Side-chain substitutions in a nanobody directed at YukD

The target is YukD from Acetatifactor, possibly a single domain of the protein.

Target sequence: MAANKAIITLNLVSMGISHDLEVPLDISANELCAALFQRYMPDRDSDVQQYYLKSERPIALLRGERTLREYGLRDGSVINITR

Starting nanobody, numbered sequentially along the chain: QVQLQESGGGLVQAGGSLRLSCAASGNSISTYDVGWYRQAPGKERELVASITSGGSTNYADSVKGRFTISRDNAKNTVYLQMNSLKPEDTAVYYCAAGPPSLSDLPFGIYLRPKYWGQGTQVTVSS

The predicted pose of the binder on its target:
């Protein structure tokens, strides 16, 4: 049946870096954003820069309380951190 | 690019010991974090032990005190010493290596190692 987790590719477009992540599908898009932005954008300072997660397979803007499963993320999905 | 090859698996009686080796080729893994993972039938793959490029180790609670991970950078090899084996340790064991990682992201997110071995079967009989 559907897995609780997926292996997805994270692209850090501004840095030209790509990592594979194992993500729980039942966390929200907001939780994924918080984890990734804290880890990869720690110097965004107190003036929060607006960063976005944009997925591929399927194409979506990941935000809000919808879960990654509800967005349809799965093994082989791609997410990009963009401004 | 890096290729990883596990060895040392096999059949062993409960209470026994095995030493797994993960030999790397193609490039040095001395700057990489390396982990041993296992997957039992019908279960998800789990991290068993990891060692950073700097030599710091971490272990799953189920194996602490029984398993020891080590690295020998001169031989480009990582080892898993498994003592006091139990039937629940039965699994395919995989070696994996990736860029140095701050791998414990919140909410159960993990950076996945880029390079994986083919796995070696460990079977512990009672």
């Amino acid at each position: 049946m559907a897995a609780n987790k997926a292996i997805i590719t994270l692209n850090l477009v501004s840095m030209g870096i790509s990592h594979d992540l194992e993500v729980p599908l039942d966390i929200s898009a907001n939780e994924l954003c918080a984890a990734l932005f804290q880890r990869y954008m720690p110097d965004r300072d107190s003036d929060v820069q607006q960063y976005y997660l944009k997925s591929e397979r399927p194409i979506a803007l990941l935000r809000g309380e919808r879960t990654l499963r509800e967005y349809g993320l799965r093994d082989g999905s791609v997410i990009n951190i963009t401004r | 690019q890096v290729q990883l090859q596990e060895s040392g698996g096999g059949l062993v009686q409960a209470g026994g010991s095995l030493r797994l080796s993960c030999a790397a080729s193609g490039n040095s893994i001395s700057t990489y974090d390396v982990g041993w993972y296992r997957q039992a039938p019908g279960k998800e793959r789990e991290l068993v032990a990891s060692i950073t490029s700097g030599g710091s180790t971490n272990y799953a609670d189920s194996v602490k005190g029984r398993f020891t991970i080590s690295r020998d950078n001169a031989k480009n090899t990582v080892y898993l010493q498994m003592n006091s084996l139990k039937p629940e340790d039965t699994a395919v064991y995989y070696c994996a290596a990736g860029p140095p990682s701050l791998s414990d992201l919140p909410f159960g997110i993990y950076l996945r190692p880029k390079y994986w071995g083919q796995g070696t079967q460990v079977t512990v009989s009672s």

All structures and changes in binding described here are computed predictions, and none has been measured.

The first trial makes Y110P+L111F in the nanobody's CDR3 loop, and predicted affinity falls relative to the starting design, which serves as the reference. In that design Tyr110 forms a backbone hydrogen bond with target Glu22, while Leu111 rests against His19 and Leu21 on the same target strand. The variant has no reliably modelled pose. Proline lacks an amide hydrogen and restricts the backbone, so it may disrupt pairing with the strand.

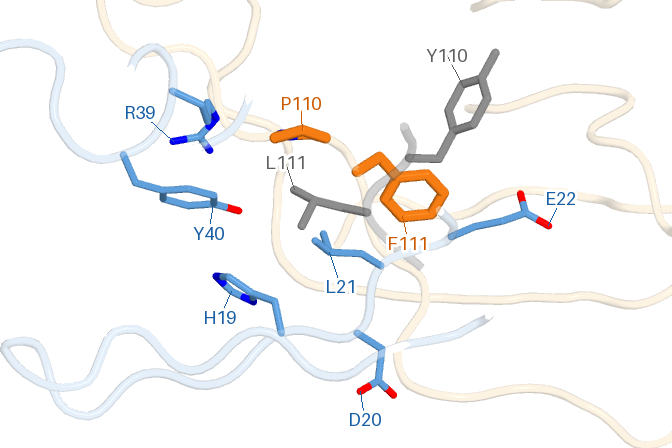
Y110P+L111F superimposed on the reference pose near target His19, Leu21 and Glu22, with old side chains gray, new ones orange and target residues blue. Here and below, any dashes link polar atoms that lie close in one sampled model; the text counts only contacts that most of the models share.

With L102A+L111F, predicted affinity is essentially unchanged. Binder position 102 makes no persistent target contact as either leucine or alanine. Phe111 keeps the contacts with target His19 and Leu21 and also reaches Tyr40, without evident benefit. Since phenylalanine is tolerated here, proline is the likelier cause of the preceding loss. The reference stays as it is.

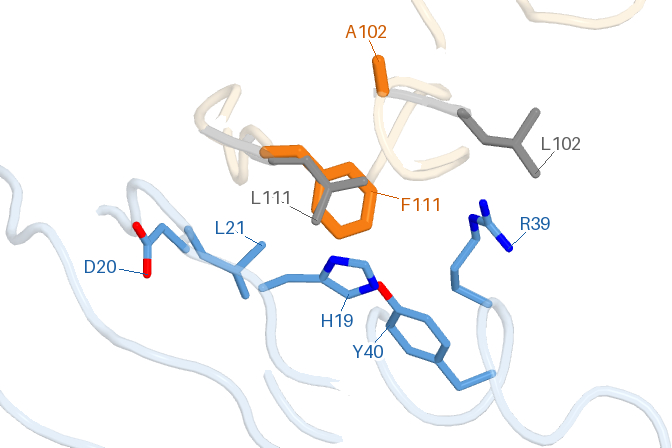
L102A+L111F, shown with target His19, Leu21 and Tyr40.

L102V+I109M likewise scores level with the reference and is not kept. Binder residue 102 again has no steady contact. Ile109 lies against target Val23, Ile27 and Leu32, and methionine exchanges Ile27 for Leu21, while binder Tyr110 gains a side-on contact with Glu22. This hydrophobic patch between the target's strand and helix appears to accept more than one nonpolar shape.

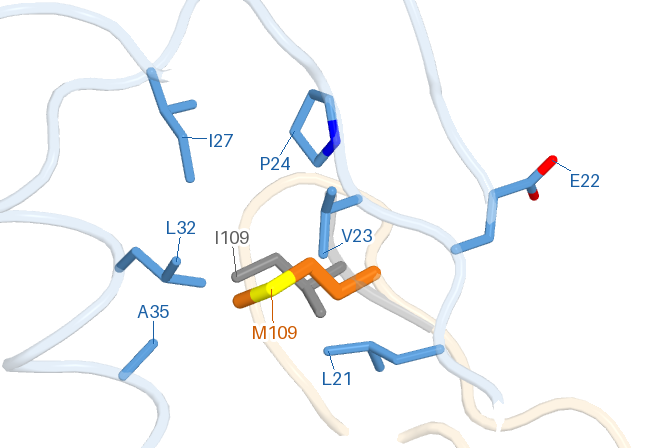
I109M among target Leu21, Val23, Ile27 and Leu32.

P106S+F107W is predicted to destabilize the complex. In the reference, Pro106 sits on Ala35 of the target helix and Phe107 covers Ile27, Glu31 and Ala35. The variant cannot be placed with confidence. Serine gives up a rigid, nonpolar ring and tryptophan requires more room, and either could disturb the fit against the helix.

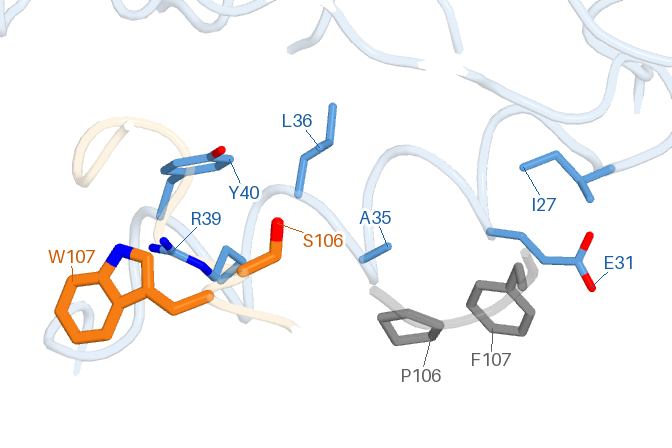
P106S+F107W overlaid on the reference pose beside target Ile27, Glu31 and Ala35.

The next trial combines F107H+I109V+Y110R+R112I, and predicted affinity rises. His107 retains target Ile27 and Glu31 but loses Ala35, and the smaller Val109 retains only Val23. Arg110 preserves the backbone bond to Glu22, although it brings a positive charge close to target Lys5. Ile112 keeps the backbone bond to Asp20 and extends the packing of the former arginine from Ile7 and Asp20 to Leu21 and Glu22. A β-branched side chain suits an extended backbone and could lie well across the target strand, but no one substitution can be credited. All four enter the new reference.

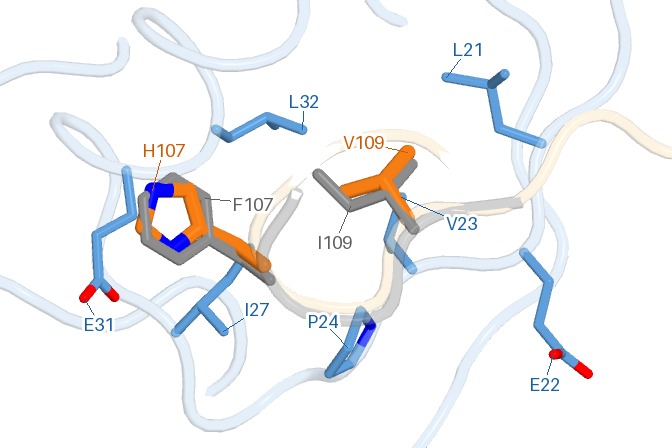
F107H and I109V with target Val23, Ile27, Glu31 and Leu32.

Predicted affinity decreases with V109A+L111G, and no dependable pose is obtained. Binder Val109 had touched target Val23, and Leu111 had covered His19 and Leu21. Both substitutions remove nonpolar surface, and glycine also loosens the backbone between the two residues that hydrogen bond to the strand, which together could account for the loss.

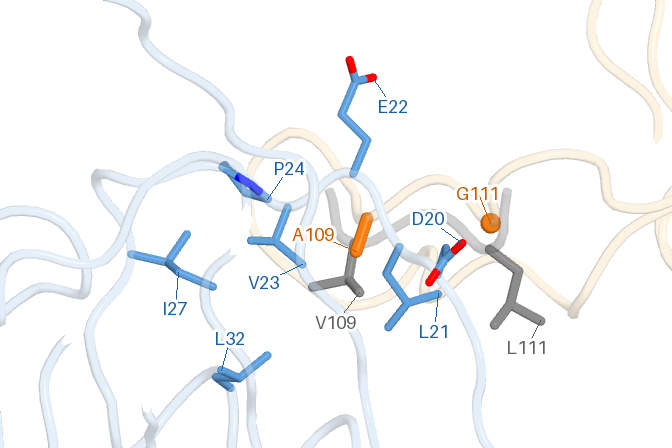
V109A+L111G along target Asp20, Leu21, Glu22 and Val23.

H107Y+V109P scores far below the reference. The contacts at stake are those of His107 with target Ile27 and Glu31 and of Val109 with Val23, but the variant's position is too uncertain to show what replaces them. Proline may distort the loop just before it pairs with the strand, and tyrosine may be too long for the site on the helix.

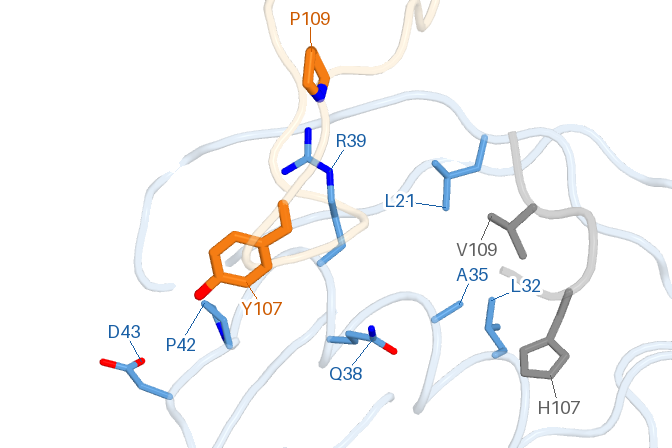
H107Y+V109P laid onto the reference pose, with target Leu21, Leu32, Ala35 and Arg39.

For R110Q+L111K, predicted affinity falls, again without a trustworthy pose. Glutamine removes a positive charge that lay near both target Lys5 and the acidic Glu22. Lysine introduces a charge where binder Leu111 had met His19 and the hydrophobic Leu21. An unpaired charge on that surface is a plausible cost, though the two effects are not separated.

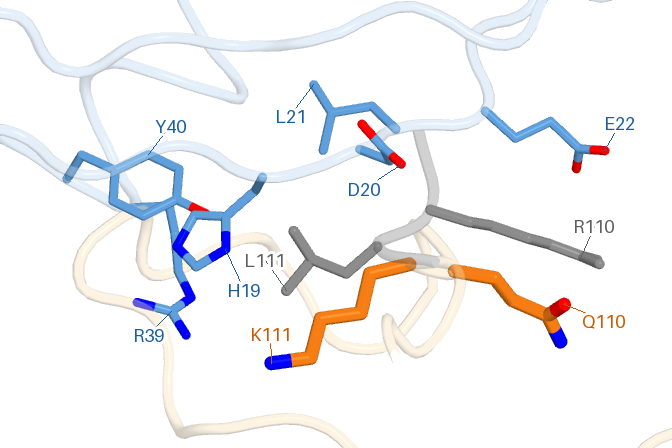
R110Q+L111K superimposed on the reference pose near target His19, Leu21 and Glu22.

D33N+H107F leaves predicted affinity about where it was, and the reference is retained. Binder residue 33, in CDR1, has no lasting contact with the target in either form. Phe107 touches target Ile27 and Glu31 just as histidine does. The two rings thus seem interchangeable, which suggests that the earlier four-part gain owed little to F107H.

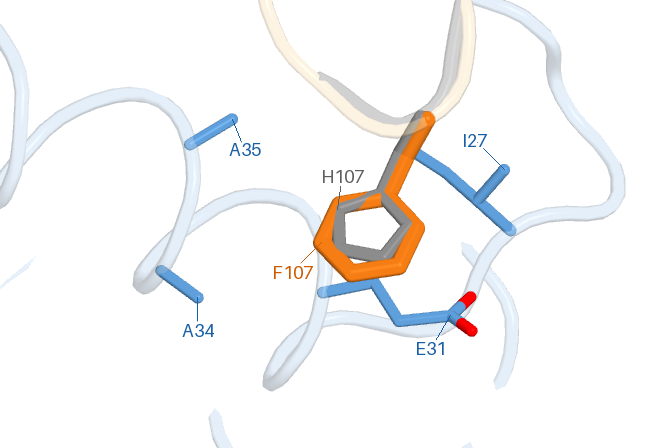
H107F beside target Ile27, Glu31 and Ala35.

G108T+L111Y is predicted to destabilize the complex, and its binding mode is unresolved. Binder Gly108 only grazes target Glu22 and Pro24, but glycine can adopt backbone angles that threonine disfavors. Tyr111 replaces the leucine on target His19 and Leu21. Because phenylalanine was tolerated there, the added hydroxyl or the loss of glycine is a likelier cause than the ring itself.

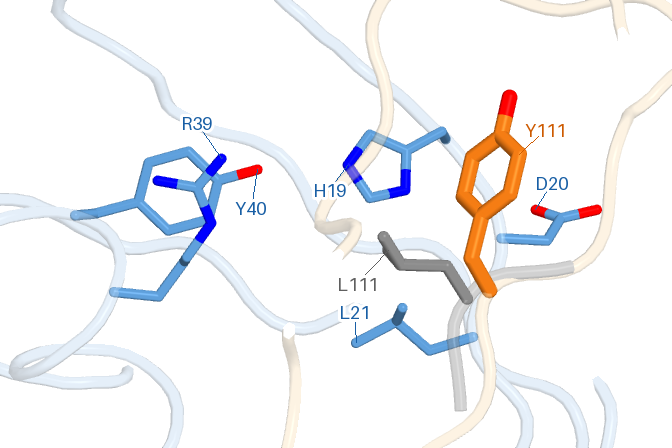
L111Y near target His19, Leu21 and Tyr40.

Predicted affinity increases with L105M+L111V. Leu105 had touched only target Arg39, whereas Met105 also lies along Ala35 and Leu36 of the helix. Val111 keeps Leu21 and gives up His19. Elsewhere in the binder, the backbones of Ser103 and Asp104 gain hydrogen bonds to Arg39, while Val109 eases away from Val23. The loop appears to settle differently against the helix, perhaps helped by the flexible methionine or the compact valine. This variant becomes the reference.

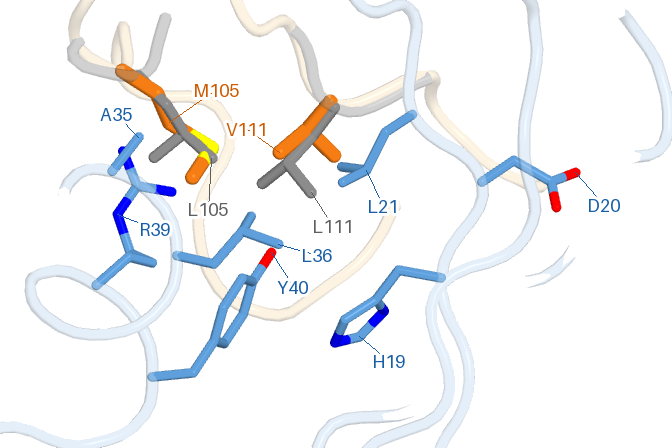
L105M+L111V with target Leu21, Ala35, Leu36 and Arg39.

V109T+I112V scores below the new reference. Like the valine it replaces, Thr109 only brushes the target around Val23, but it places a hydroxyl in largely nonpolar surroundings. Val112 maintains the backbone bond to target Asp20, yet with one carbon fewer it no longer reaches Ile7. The bonds from binder residues 103 and 104 to Arg39 also disappear, so the cost may be spread over both ends of the interface.

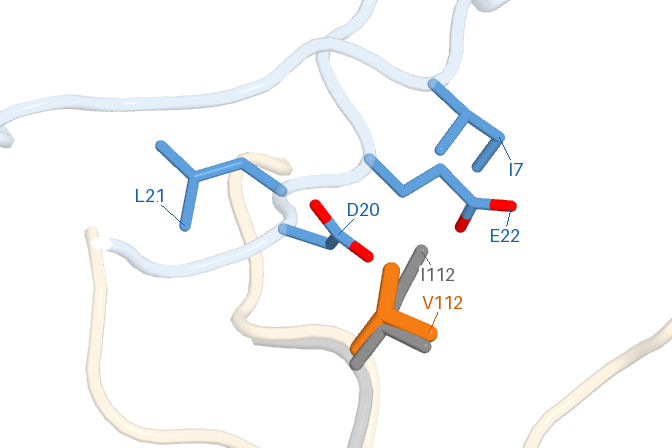
I112V over target Ile7, Asp20, Leu21 and Glu22.

With G108P+I112R, predicted affinity falls sharply and no convincing pose remains. Proline replaces the flexible glycine beside target Glu22 and Pro24 with the most constrained residue. Arginine replaces the isoleucine that spanned target Ile7, Asp20, Leu21 and Glu22. The starting design accommodated Arg112, so proline is the stronger suspect, although the reversion may add to the loss.

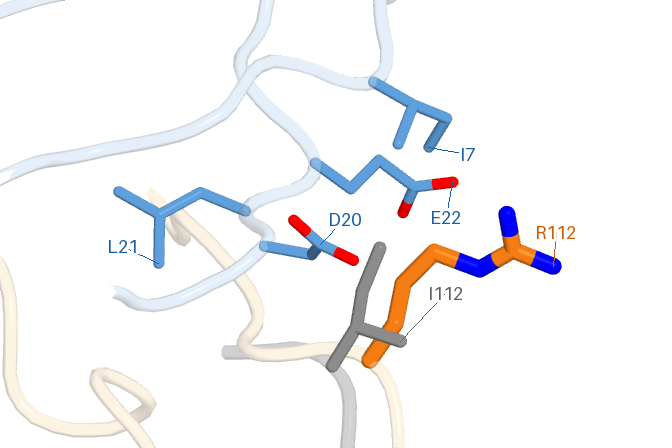
I112R with target Ile7, Asp20, Leu21 and Glu22.

M105W+G108L also scores far below the reference, with no well-defined pose. A rigid indole may not fit where binder Met105 lay against target Ala35, Leu36 and Arg39. In addition, threonine, proline and leucine at binder position 108 have each accompanied a loss. Since the glycine makes so little contact, this pattern suggests a role in shaping the loop, although it was never changed alone.

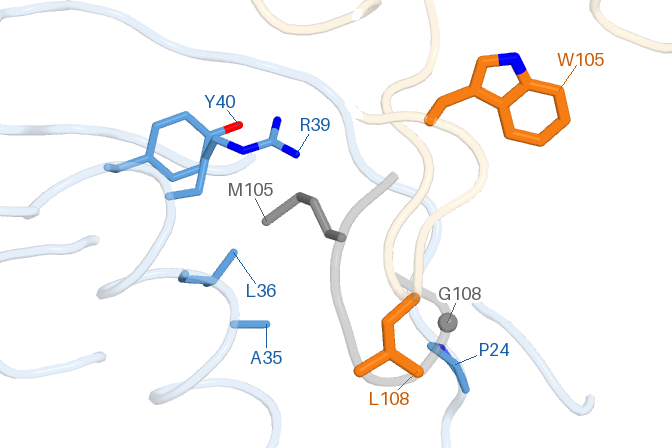
M105W+G108L overlaid on the reference pose near target Pro24, Ala35, Leu36 and Arg39.

S103E+P106V is predicted to stabilize the complex and is carried forward. Glu103 keeps the backbone bond to target Arg39 but loses the additional hydrogen bond that serine made. Its charge could complement the arginine, though no salt bridge is seen. Val106 sits on target Ala35 as proline did, while binder Met105 gains Leu21 and Val109 gains Ala35. Replacing proline with another small nonpolar residue may let the loop fit more closely between helix and strand.

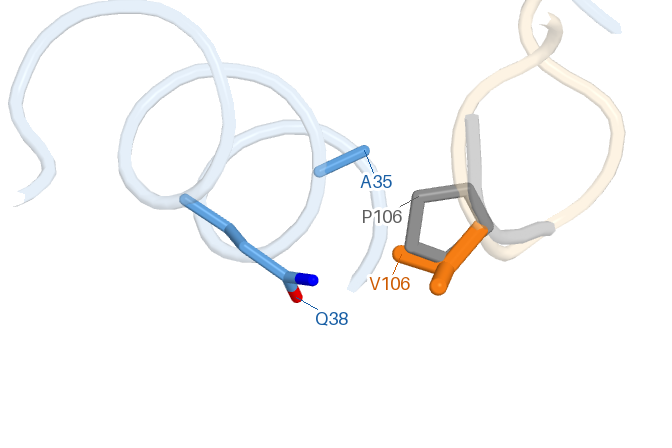
P106V beside target Ala35 and Gln38.

Predicted affinity rises with S101Y+R110K. Binder Ser101 had scarcely reached target Arg39, whereas Tyr101 packs against it, as aromatic rings often do with arginine. Lys110 retains the backbone bond to Glu22 and remains near target Lys5, but lacks the salt bridge to Glu22 that Arg110 makes in the reference. The contacts therefore point toward the tyrosine, without isolating it. Both substitutions join the reference.

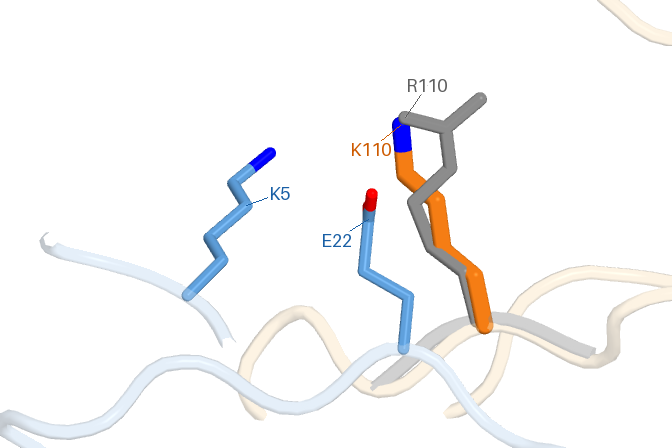
R110K with target Lys5 and Glu22.

K110Y+I112W brings a large decrease in predicted affinity. Both backbone bonds to the target strand survive. Tyr110 lies on Glu22, and Trp112 both touches and hydrogen bonds to Glu22, but the packing of Ile112 on Ile7, Asp20 and Leu21 is gone. Binder residues 101, 103 and 104 lose their hold on Arg39, while Pro100 bonds to target Tyr40 and Leu102 meets Arg39 and Tyr40. The bulky rings seem to shift the loop, and the new contacts do not compensate.

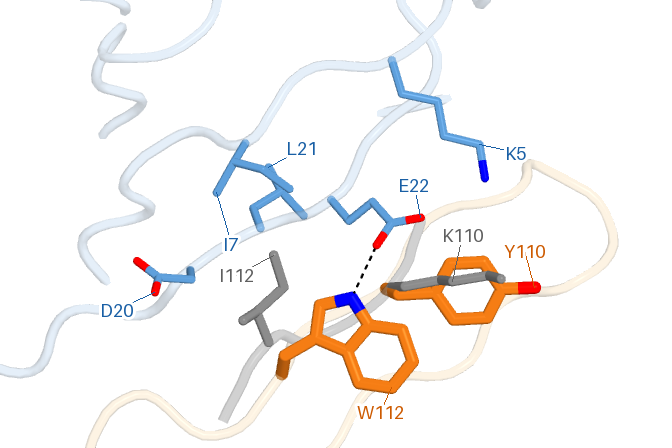
K110Y+I112W with target Lys5, Ile7, Asp20 and Glu22.

D104N+M105E scores above the reference and replaces it. Asn104 keeps the backbone bond to target Arg39, packs against that residue and adds a hydrogen bond to Gln38. Glu105, however, has no stable contact, whereas methionine touched target Leu21, Ala35, Leu36, Arg39 and Tyr40. In the binder, His107 moves from Ile27 to Ala35 and Val111 gains Arg39, while Tyr101 loses its packing on Arg39 and Glu103 its bond to it. The asparagine's new interactions may contribute, but the contacts do not fully explain a gain alongside so much lost packing.

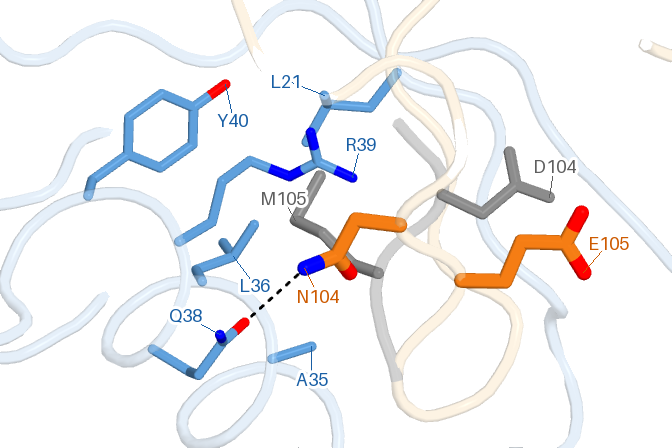
D104N+M105E near target Leu36, Gln38, Arg39 and Tyr40.

This last variant is the best design overall, with a confidently modelled interface and a predicted affinity far above that of the start. It carries S101Y+S103E+D104N+L105E+P106V+F107H+I109V+Y110K+L111V+R112I, all in CDR3. Its model also shows a salt bridge from framework Glu44 to target Lys5, Pro99 against target His19, and a backbone bond from Tyr101 to Arg39.

Final sequence: QVQLQESGGGLVQAGGSLRLSCAASGNSISTYDVGWYRQAPGKERELVASITSGGSTNYADSVKGRFTISRDNAKNTVYLQMNSLKPEDTAVYYCAAGPPYLENEVHGVKVIPKYWGQGTQVTVSS

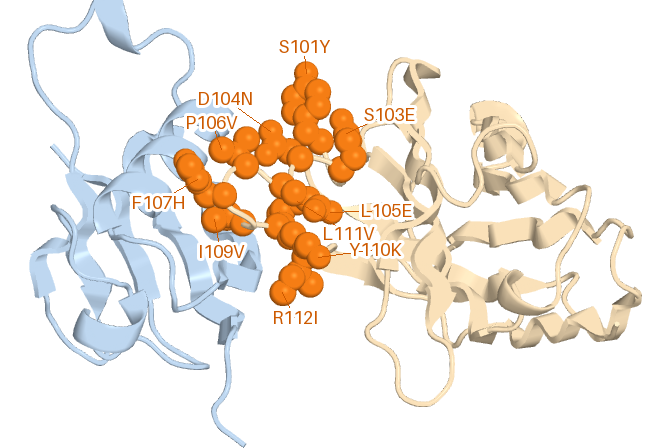
The final complex, with the target pale blue, the binder pale orange and side chains that differ from the start as orange spheres.

Taken together, the predictions favor a CDR3 loop that pairs with the target strand and also lies against the neighboring helix. On the strand, the backbones of binder residues 110 and 112 bond to target Glu22 and Asp20. Isoleucine is favored at 112, where it spans Ile7 and the strand, and lysine or arginine at 110, despite the nearby target Lys5. Positions 109 and 111 favor nonpolar side chains, valine in the best design, facing target Val23 and Leu21. On the helix, the predictions favor a small nonpolar residue at 106 over Ala35, histidine or phenylalanine at 107 against Glu31, and Tyr101 and Asn104 engaging Arg39, with the asparagine also reaching Gln38. Hydrophobic packing at 105 appears dispensable.

The predictions argue against replacing Gly108, placing proline at 108 to 110, introducing tryptophan at 105, 107 or 112, and making 109 or 111 very small or polar. These preferences are inferred from substitutions made in combination, so they are firmer as a pattern than for any single residue.